# Designing a nanobody against antibiotic biosynthesis monooxygenase

Target, antibiotic biosynthesis monooxygenase from Rhodobacterales: MIYLVAMHRAHPGCEGVLKQSLVALIAPTRAEAGCIRYELHEARGHPGRFLFYEVWETQAHLDAHAASAHLAAYNETSRDWIAATELLPLDFVA

Starting nanobody, numbered sequentially rather than by an antibody scheme: QVQLVETGGGLVQPGGSLRLSCTASGFTVSDNYMTWYRQAPGKQRELVAVIYAGSDRTNYTDSVRGRFTISRDNTKNMVYLQMNSLKPEDTAVYYCNVVGGDSWGQGTQVTVSS

Backbone model:
């Protein structure tokens, strides 16, 4: 099991456009092999601060996700909307 | 199925004007952030303009601000790009898309040359 959090912060004025682009990743990503969980949240009171919580069966499945067509399309345009991205790999505790 | 068909490109002299059209199907243009991108040979596709979901608010890349205007016609489910004061550096294939879309149309070629 691979656990991670991906955090994205929109440029000022790009909050809605980034949200729409991130939501579009949900359905195709959840259909991928080995996708156990793929959930998008926006920080309460902080528009444009988004968090994905992700659980993948294996590293190979996460690597295949990173090479997917829908993620490639997202990555081509996401730099126009994103001020900062942080990835936080997680260990399961409880 | 999402489809986008771009038209209106052509050969034009510097300082000329063109109006590009984008026919969208499979989704409602007015409910979405819509964009124009362009790609010159050997370069990455770059953002040109965006029109906001549910409003007439727009934004532009600096190199086209004041020269290009994005608009839409919700009754026809179409998006437009009015391009004025065209320069040789505007030469590219132009694409429209819905934000978050993972498929592109064929694009329309704009060539600005004497």
């Amino acid at each position: 099991m691979i656990y991670l959090v991906a955090m994205h912060r929109a440029h000022p004025g790009c909050e809605g456009v980034l949200k729409q682009s991130l939501v579009a990743l949900i359905a195709p990503t959840r259909a991928e092999a080995g996708c156990i969980r793929y959930e998008l949240h926006e920080a309460r009171g902080h528009p444009g601060r988004f968090l994905f919580y992700e659980v993948w069966e294996t590293q190979a499945h996460l690597d295949a996700h990173a090479a997917s067509a829908h993620l490639a399309a997202y990555n081509e345009t996401s730099r126009d909307w994103i001020a900062a991205t942080e990835l936080l790999p997680l260990d399961f505790v409880a | 199925q999402v489809q986008l068909v771009e038209t209106g490109g052509g050969l034009v002299q510097p300082g000329g004007s063109l109006r590009l059209s984008c026919t969208a199907s499979g989704f409602t243009v007015s409910d979405n952030y819509m964009t124009w991108y362009r790609q010159a040979p050997g370069k990455q596709r770059e953002l040109v303009a965006v029109i906001y979901a549910g409003s007439d608010r727009t934004n532009y890349t600096d190199s086209v601000r004041g020269r290009f205007t994005i608009s839409r016609d919700n009754t026809k489910n179409m998006v437009y790009l009015q391009m004025n004061s065209l320069k040789p550096e505007d030469t590219a294939v132009y694409y429209c898309n819905v934000v978050g879309g993972d498929s592109w149309g064929q694009g329309t070629q704009v060539t600005v040359s004497s």

All structures and outcomes here are computed predictions, and none has been tested experimentally.

## Step 1

Problem: What does T35I/Y52F/G101E, one mutation in each binding loop (CDR), do to the starting nanobody?

Solution: It scores far below the start, and the model cannot place it reliably. Binder Thr35 originally rests against target Trp81, and binder Tyr52 hydrogen-bonds to the backbone of target Gly13. Phenylalanine lacks the necessary hydroxyl, but the bulkier Ile35 or charged Glu101 could also be responsible.

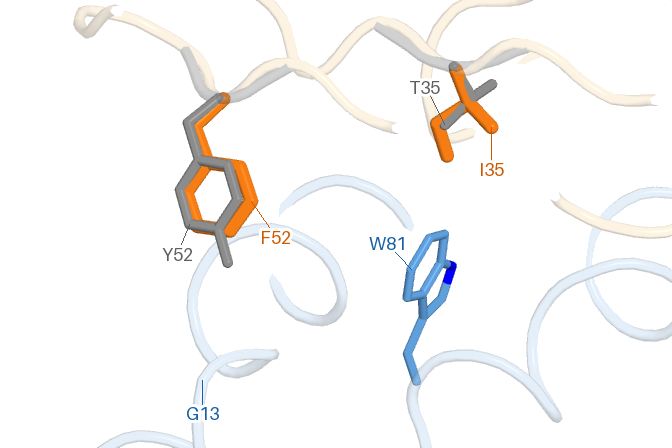
Y52F and T35I on the parent pose near target Gly13 and Trp81, with old side chains gray, new ones orange and target residues blue. Each close-up shows one of several predicted models, with close polar atoms joined by dashes; the text counts only contacts that most of the models share.

## Step 2

Problem: How does Y33H/Y52K/D102A fare?

Solution: Predicted binding diminishes sharply, and no dependable complex emerges. Binder Tyr33, in CDR1, lies across Gly16, Val17 and Gln20 of a target helix. A smaller, more polar histidine may cover that surface poorly, though the other two mutations cloud the verdict.

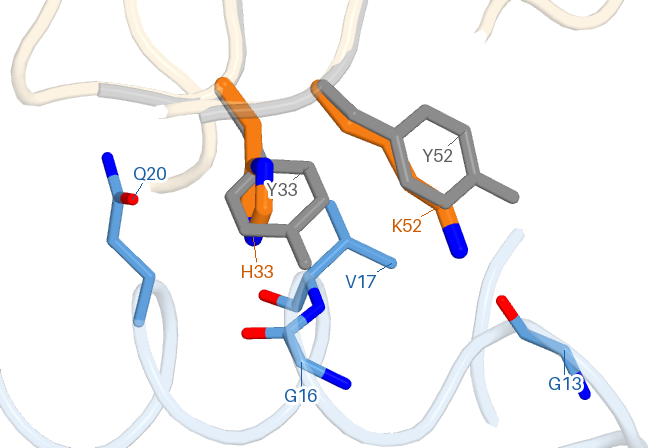
Y33H and Y52K on the parent pose beside target Gly13, Gly16, Val17 and Gln20.

## Step 3

Problem: What follows from D31T/N32D/Y52M?

Solution: The variant scores far below the parent sequence, its placement uncertain. Binder Asn32 hydrogen-bonds to target Gln20, and aspartate swaps its amide for a charge that cannot donate such a bond. Met52 also forfeits the tyrosine hydroxyl, so the blame cannot be assigned.

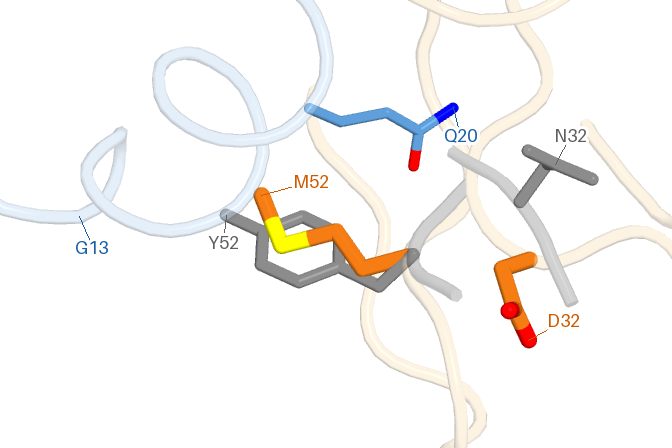
N32D and Y52M on the parent pose near target Gly13 and Gln20.

## Step 4

Problem: What if CDR1 trades bulk between neighbors, through N32A/Y33W?

Solution: This is predicted to diminish binding greatly, and the docking becomes unreliable. Alanine removes the amide that bonds to target Gln20, while tryptophan may be too broad for the space beside target Gly16 and Val17.

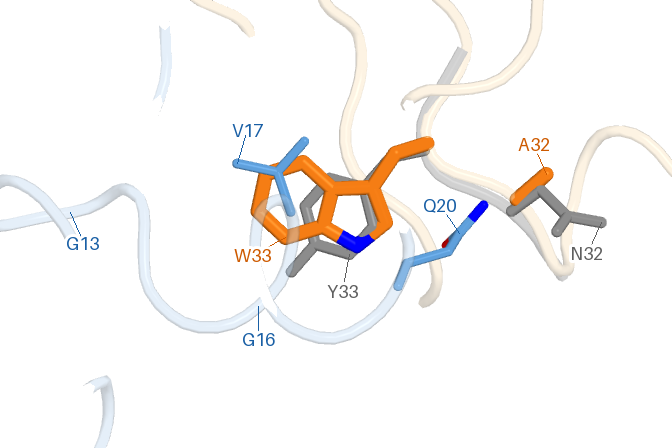
Y33W and N32A on the parent pose facing target Gly16, Val17 and Gln20.

## Step 5

Problem: How does V50W/D102S, in CDR2 and CDR3, compare?

Solution: It scores far above the start and becomes the parent sequence. Binder Val50 has no lasting contact, whereas Trp50 reaches target Cys14, Val17 and Trp81, plausibly filling a hydrophobic gap. Ser102 gives up aspartate's faint touch on target His70 and Ala73.

Elsewhere, binder Val99 gains target Trp81, and binder Tyr37 moves its hydrogen bond from target Asp80 to the Thr77 backbone. The design advances despite losing binder Arg45's salt bridge to target Glu76 and binder Leu47's contact with Asp80.

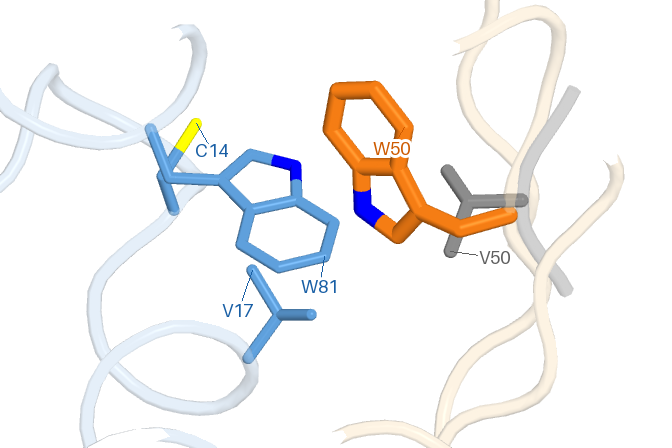
V50W with target Cys14, Val17 and Trp81.

## Step 6

Problem: Does T35V, replacing a hydroxyl with a methyl in CDR1, matter?

Solution: It is predicted to boost binding and is carried forward. Both side chains touch target Trp81, but valine offers a wholly nonpolar surface of similar size, which probably suits the ring better. Binder Leu47 also regains target Asp80.

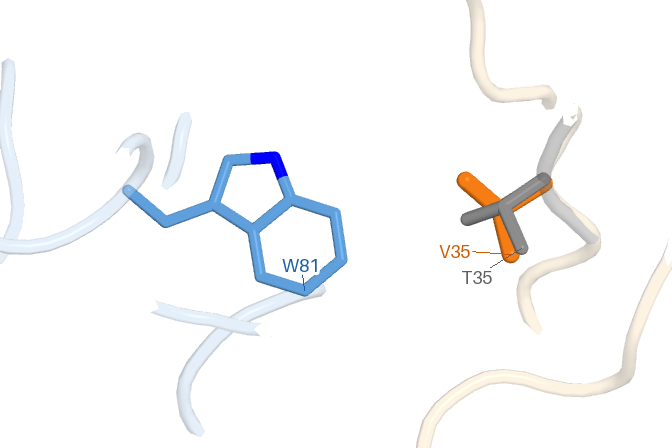
T35V beside target Trp81.

## Step 7

Problem: What comes of shrinking two side chains with Y33N/V98A?

Solution: The pair scores far below the parent sequence, without a trustworthy binding mode. Binder Val98 only grazes target Gln20, so losing the ring of binder Tyr33 seems the likelier cause, although neither mutation is isolated.

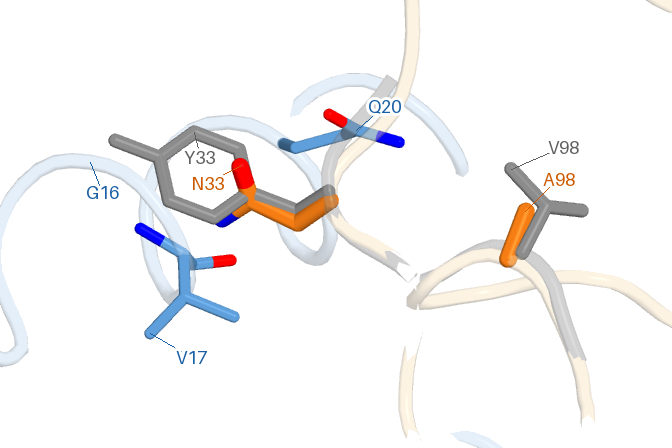
Y33N and V98A on the parent pose near target Gly16, Val17 and Gln20.

## Step 8

Problem: What does S102H do in CDR3?

Solution: Modelled binding diminishes steeply, and the nanobody's position becomes uncertain. Binder Ser102 has no stable contact to lose, so the contacts leave this result unexplained.

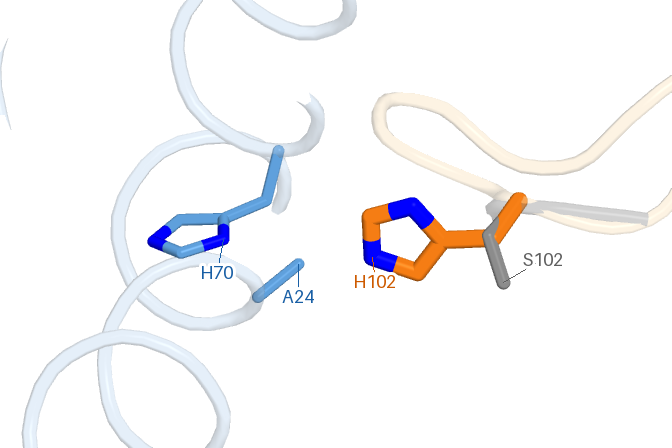
S102H on the parent pose near target Ala24 and His70.

## Step 9

Problem: What happens when W50V restores the original CDR2 residue?

Solution: The reversion scores far below the parent sequence and yields no credible complex. Valine presumably cannot span target Cys14, Val17 and Trp81. This single mutation supports tryptophan as the main source of the gain in step 5.

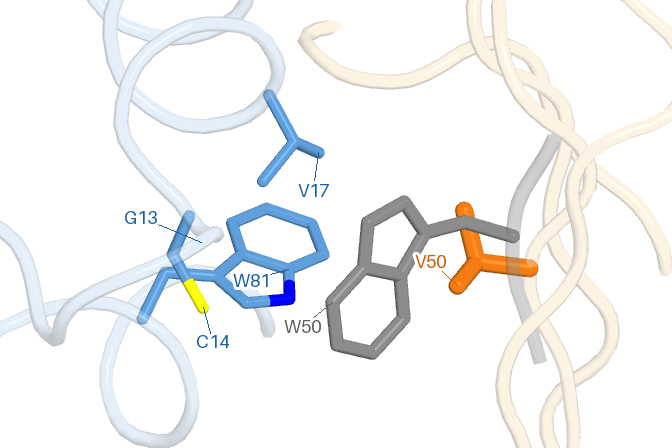
W50V with target Gly13, Cys14, Val17 and Trp81.

## Step 10

Problem: How does Y33K, on its own, change the prediction?

Solution: It scores far below the parent sequence, with no settled placement. A flexible, charged lysine appears a poor substitute for a flat ring against target Gly16 and Val17. Here binder position 33 alone accounts for the loss.

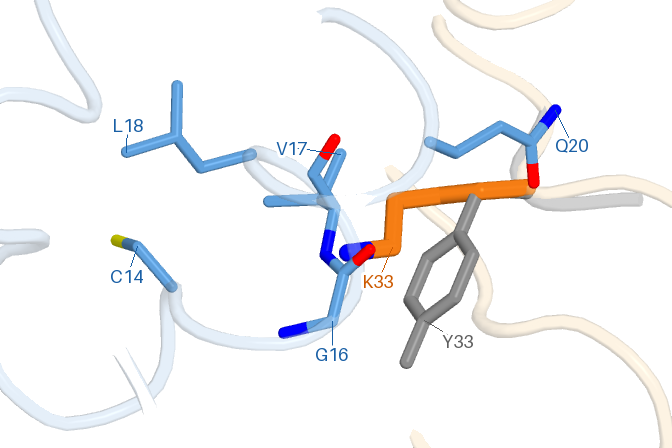
Y33K on the parent pose near target Gly16, Val17 and Gln20.

## Step 11

Problem: What is the effect of two new leucines, N59L/G100L?

Solution: They are predicted to diminish binding heavily, leaving the docking in doubt. Binder Asn59 skims target Gly13, and binder Gly100 skims target Ser21 and Ala24. Leucine may crowd that helix, though the two mutations are not separated here.

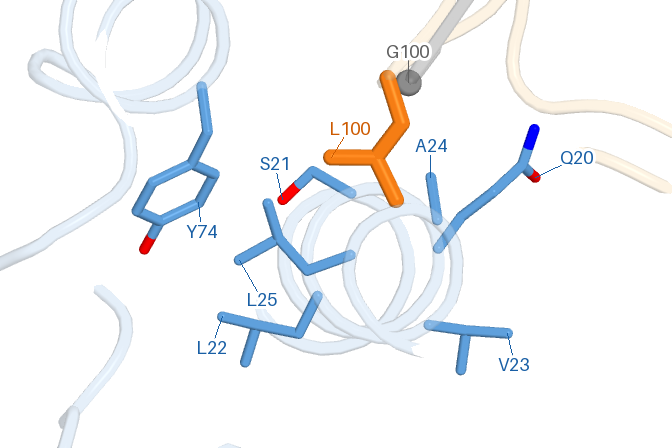
G100L on the parent pose beside target Gln20, Ser21, Ala24 and Tyr74.

## Step 12

Problem: Where does Y52Q leave the design?

Solution: It scores below the parent sequence. Glutamine can form hydrogen bonds, yet binder Gln52 does not keep tyrosine's bond to target Gly13 or find another steady partner. That lost link may explain the decline.

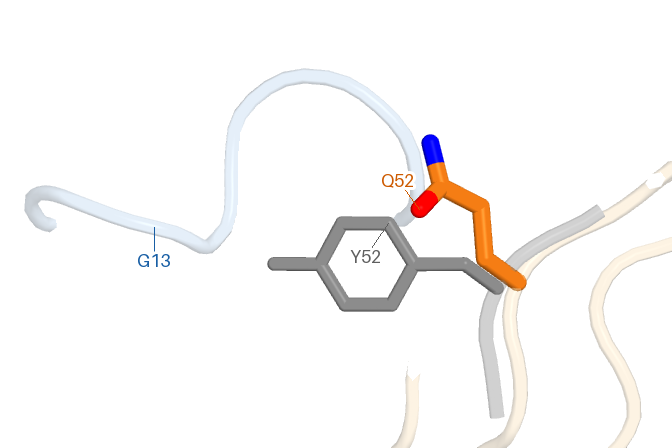
Y52Q near target Gly13.

## Step 13

Problem: How do the conservative mutations Y52F/V99L perform?

Solution: Together they score far below the parent sequence, and the model finds no convincing arrangement. Binder Val99 nestles among target Val17, Gln20, Ser21 and Trp81, its backbone bonding to Gln20. The longer leucine may not fit, while Phe52 cannot bond to target Gly13.

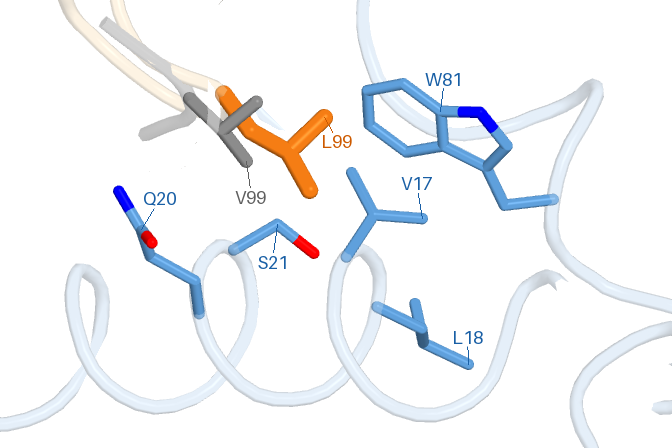
V99L on the parent pose among target Val17, Gln20, Ser21 and Trp81.

## Step 14

Problem: What does the combination Y52D/A53P/S102H produce?

Solution: It is predicted to boost binding and becomes the parent sequence. Binder His102 now rests against target His70. Asp52 loses the bond to target Gly13, and neither it nor Pro53 holds a steady contact, though proline may stiffen CDR2. S102H alone scores far below its parent in step 8, so context evidently matters and no single mutation earns the credit.

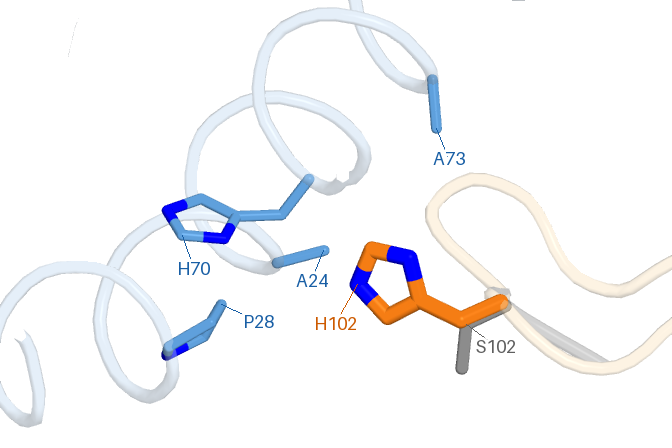
S102H with target Ala24, Pro28, His70 and Ala73.

## Step 15

Problem: How much difference does Y33F/V99I make?

Solution: The variant scores far below the parent sequence. Both residues keep their target partners and backbone bonds to Gln20, while binder Trp104 loses target Thr77. The contacts hardly explain so large a drop, but the missing hydroxyl or extra methyl may subtly alter the fit.

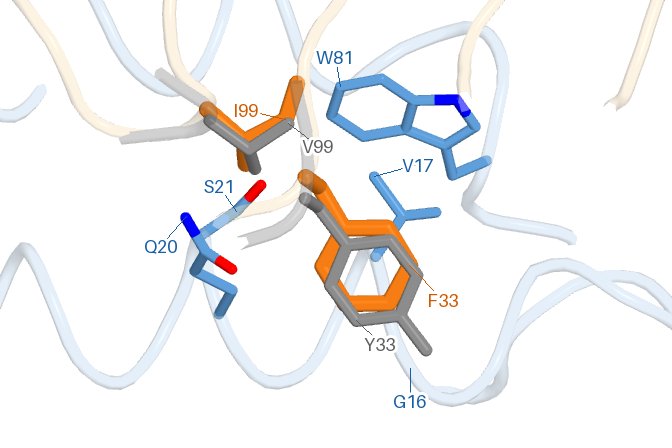
V99I and Y33F against target Gly16, Val17, Gln20, Ser21 and Trp81.

## Step 16

Problem: What results from Y33G/V98A/G100V?

Solution: Predicted binding diminishes greatly, and the nanobody shifts. Binder Gly33 retains only its backbone bond to target Gln20, Ala98 loses its faint contact, and Val100 meets target Gln20 and Ala24.

Binder Asp31, Trp50 and Pro53 gain contacts with target Gln20, Gly13 and Gly16, respectively. These apparently cannot offset the missing ring, binder Tyr37's release of target Thr77, and binder Val99's broken backbone bond.

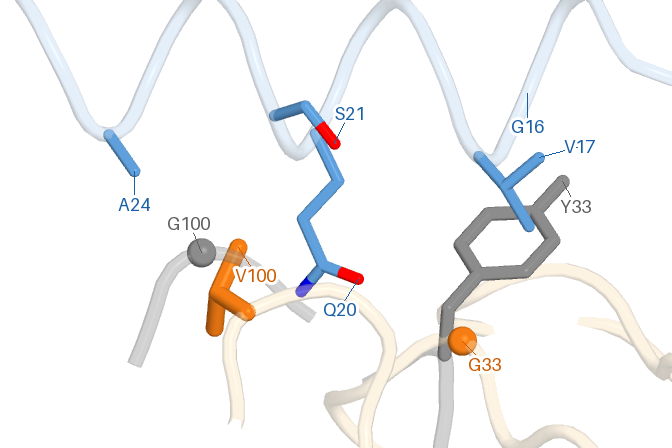
Y33G and G100V along target Gly16, Val17, Gln20, Ser21 and Ala24.

## Step 17

Problem: How does W50V behave now that CDR2 carries Asp52 and Pro53?

Solution: Again it scores far below the parent sequence and cannot be placed with assurance. The remodelled loop seems just as dependent on tryptophan covering target Cys14, Val17 and Trp81.

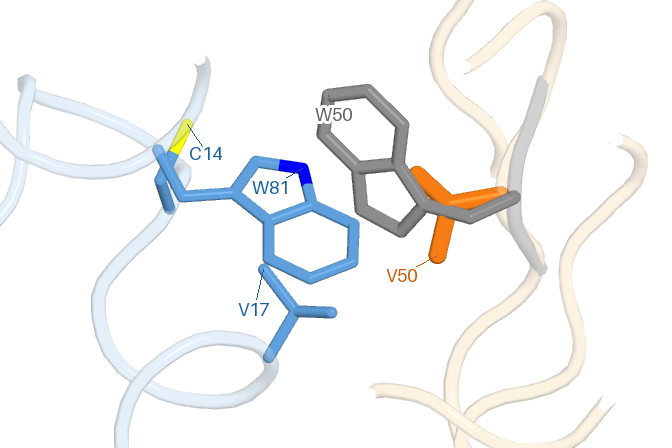
W50V on the parent pose near target Cys14, Val17 and Trp81.

## Step 18

Problem: What does G100L do by itself?

Solution: It is predicted to diminish binding severely, with no reliable docking. Binder Gly100 may leave little room beside target Ser21 and Ala24, or permit a backbone bend that larger residues resist. Either reading also fits steps 11 and 16.

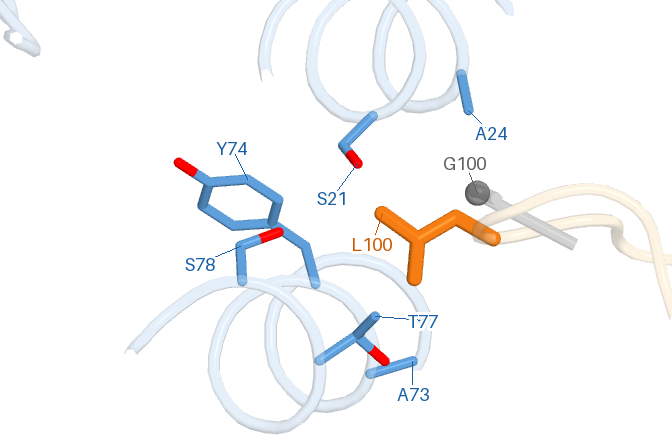
G100L with target Ser21, Ala24, Tyr74 and Thr77.

## Step 19

Problem: What about W50I, exchanging an aromatic side chain for an aliphatic one?

Solution: It scores far below the parent sequence. Binder Ile50 keeps target Val17 but misses Cys14 and Trp81, and binder Leu47 also loses Trp81. Hydrophobicity alone appears insufficient without tryptophan's reach.

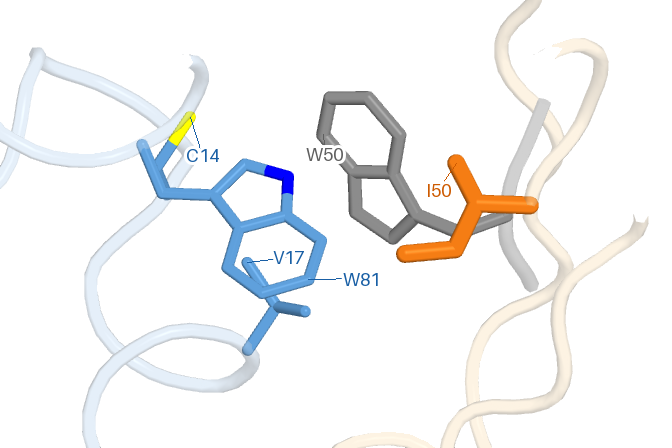
W50I beside target Cys14, Val17 and Trp81.

## What the predictions favor

The best design comes from step 14 and carries T35V/V50W/Y52D/A53P/D102H. It scores far above the start, with a confidently modelled interface.

Final sequence: QVQLVETGGGLVQPGGSLRLSCTASGFTVSDNYMVWYRQAPGKQRELVAWIDPGSDRTNYTDSVRGRFTISRDNTKNMVYLQMNSLKPEDTAVYYCNVVGGHSWGQGTQVTVSS

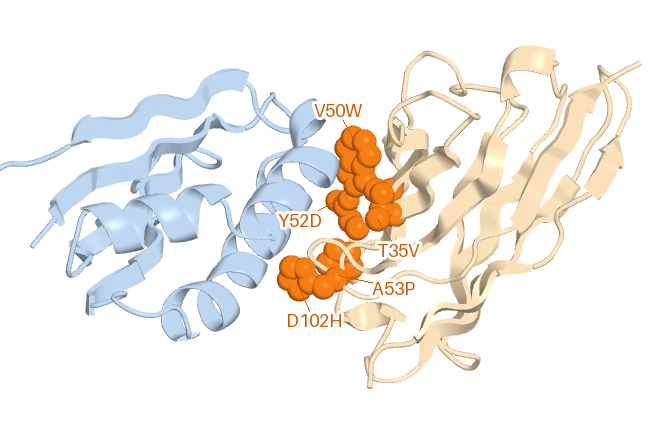
The final complex, with the target pale blue, the binder pale orange and side chains differing from the start as orange spheres.

The predictions favor broad, snug coverage of target Val17 and Trp81. Binder position 50 wants tryptophan's large ring, position 33 does best as tyrosine, and compact valines suit positions 35 and 99. Target Gln20 is the polar anchor, hydrogen-bonding to binder Asn32 and the backbones of Tyr33 and Val99.

The binder's framework contributes too: Tyr37 and Trp104 hold target Thr77, and Leu47 lies against target Asp80 and Trp81. The edges depend more on context. Binder His102 meets target His70 but is favored only alongside the CDR2 mutations, and in the final design binder Arg57 supplies the bond to target Gly13.

The predictions argue against smaller aliphatic residues at binder position 50, charge or lost ring area at 33, and bulk at Gly100. Enlarging Val99 also looks risky, although it is tried only in combination.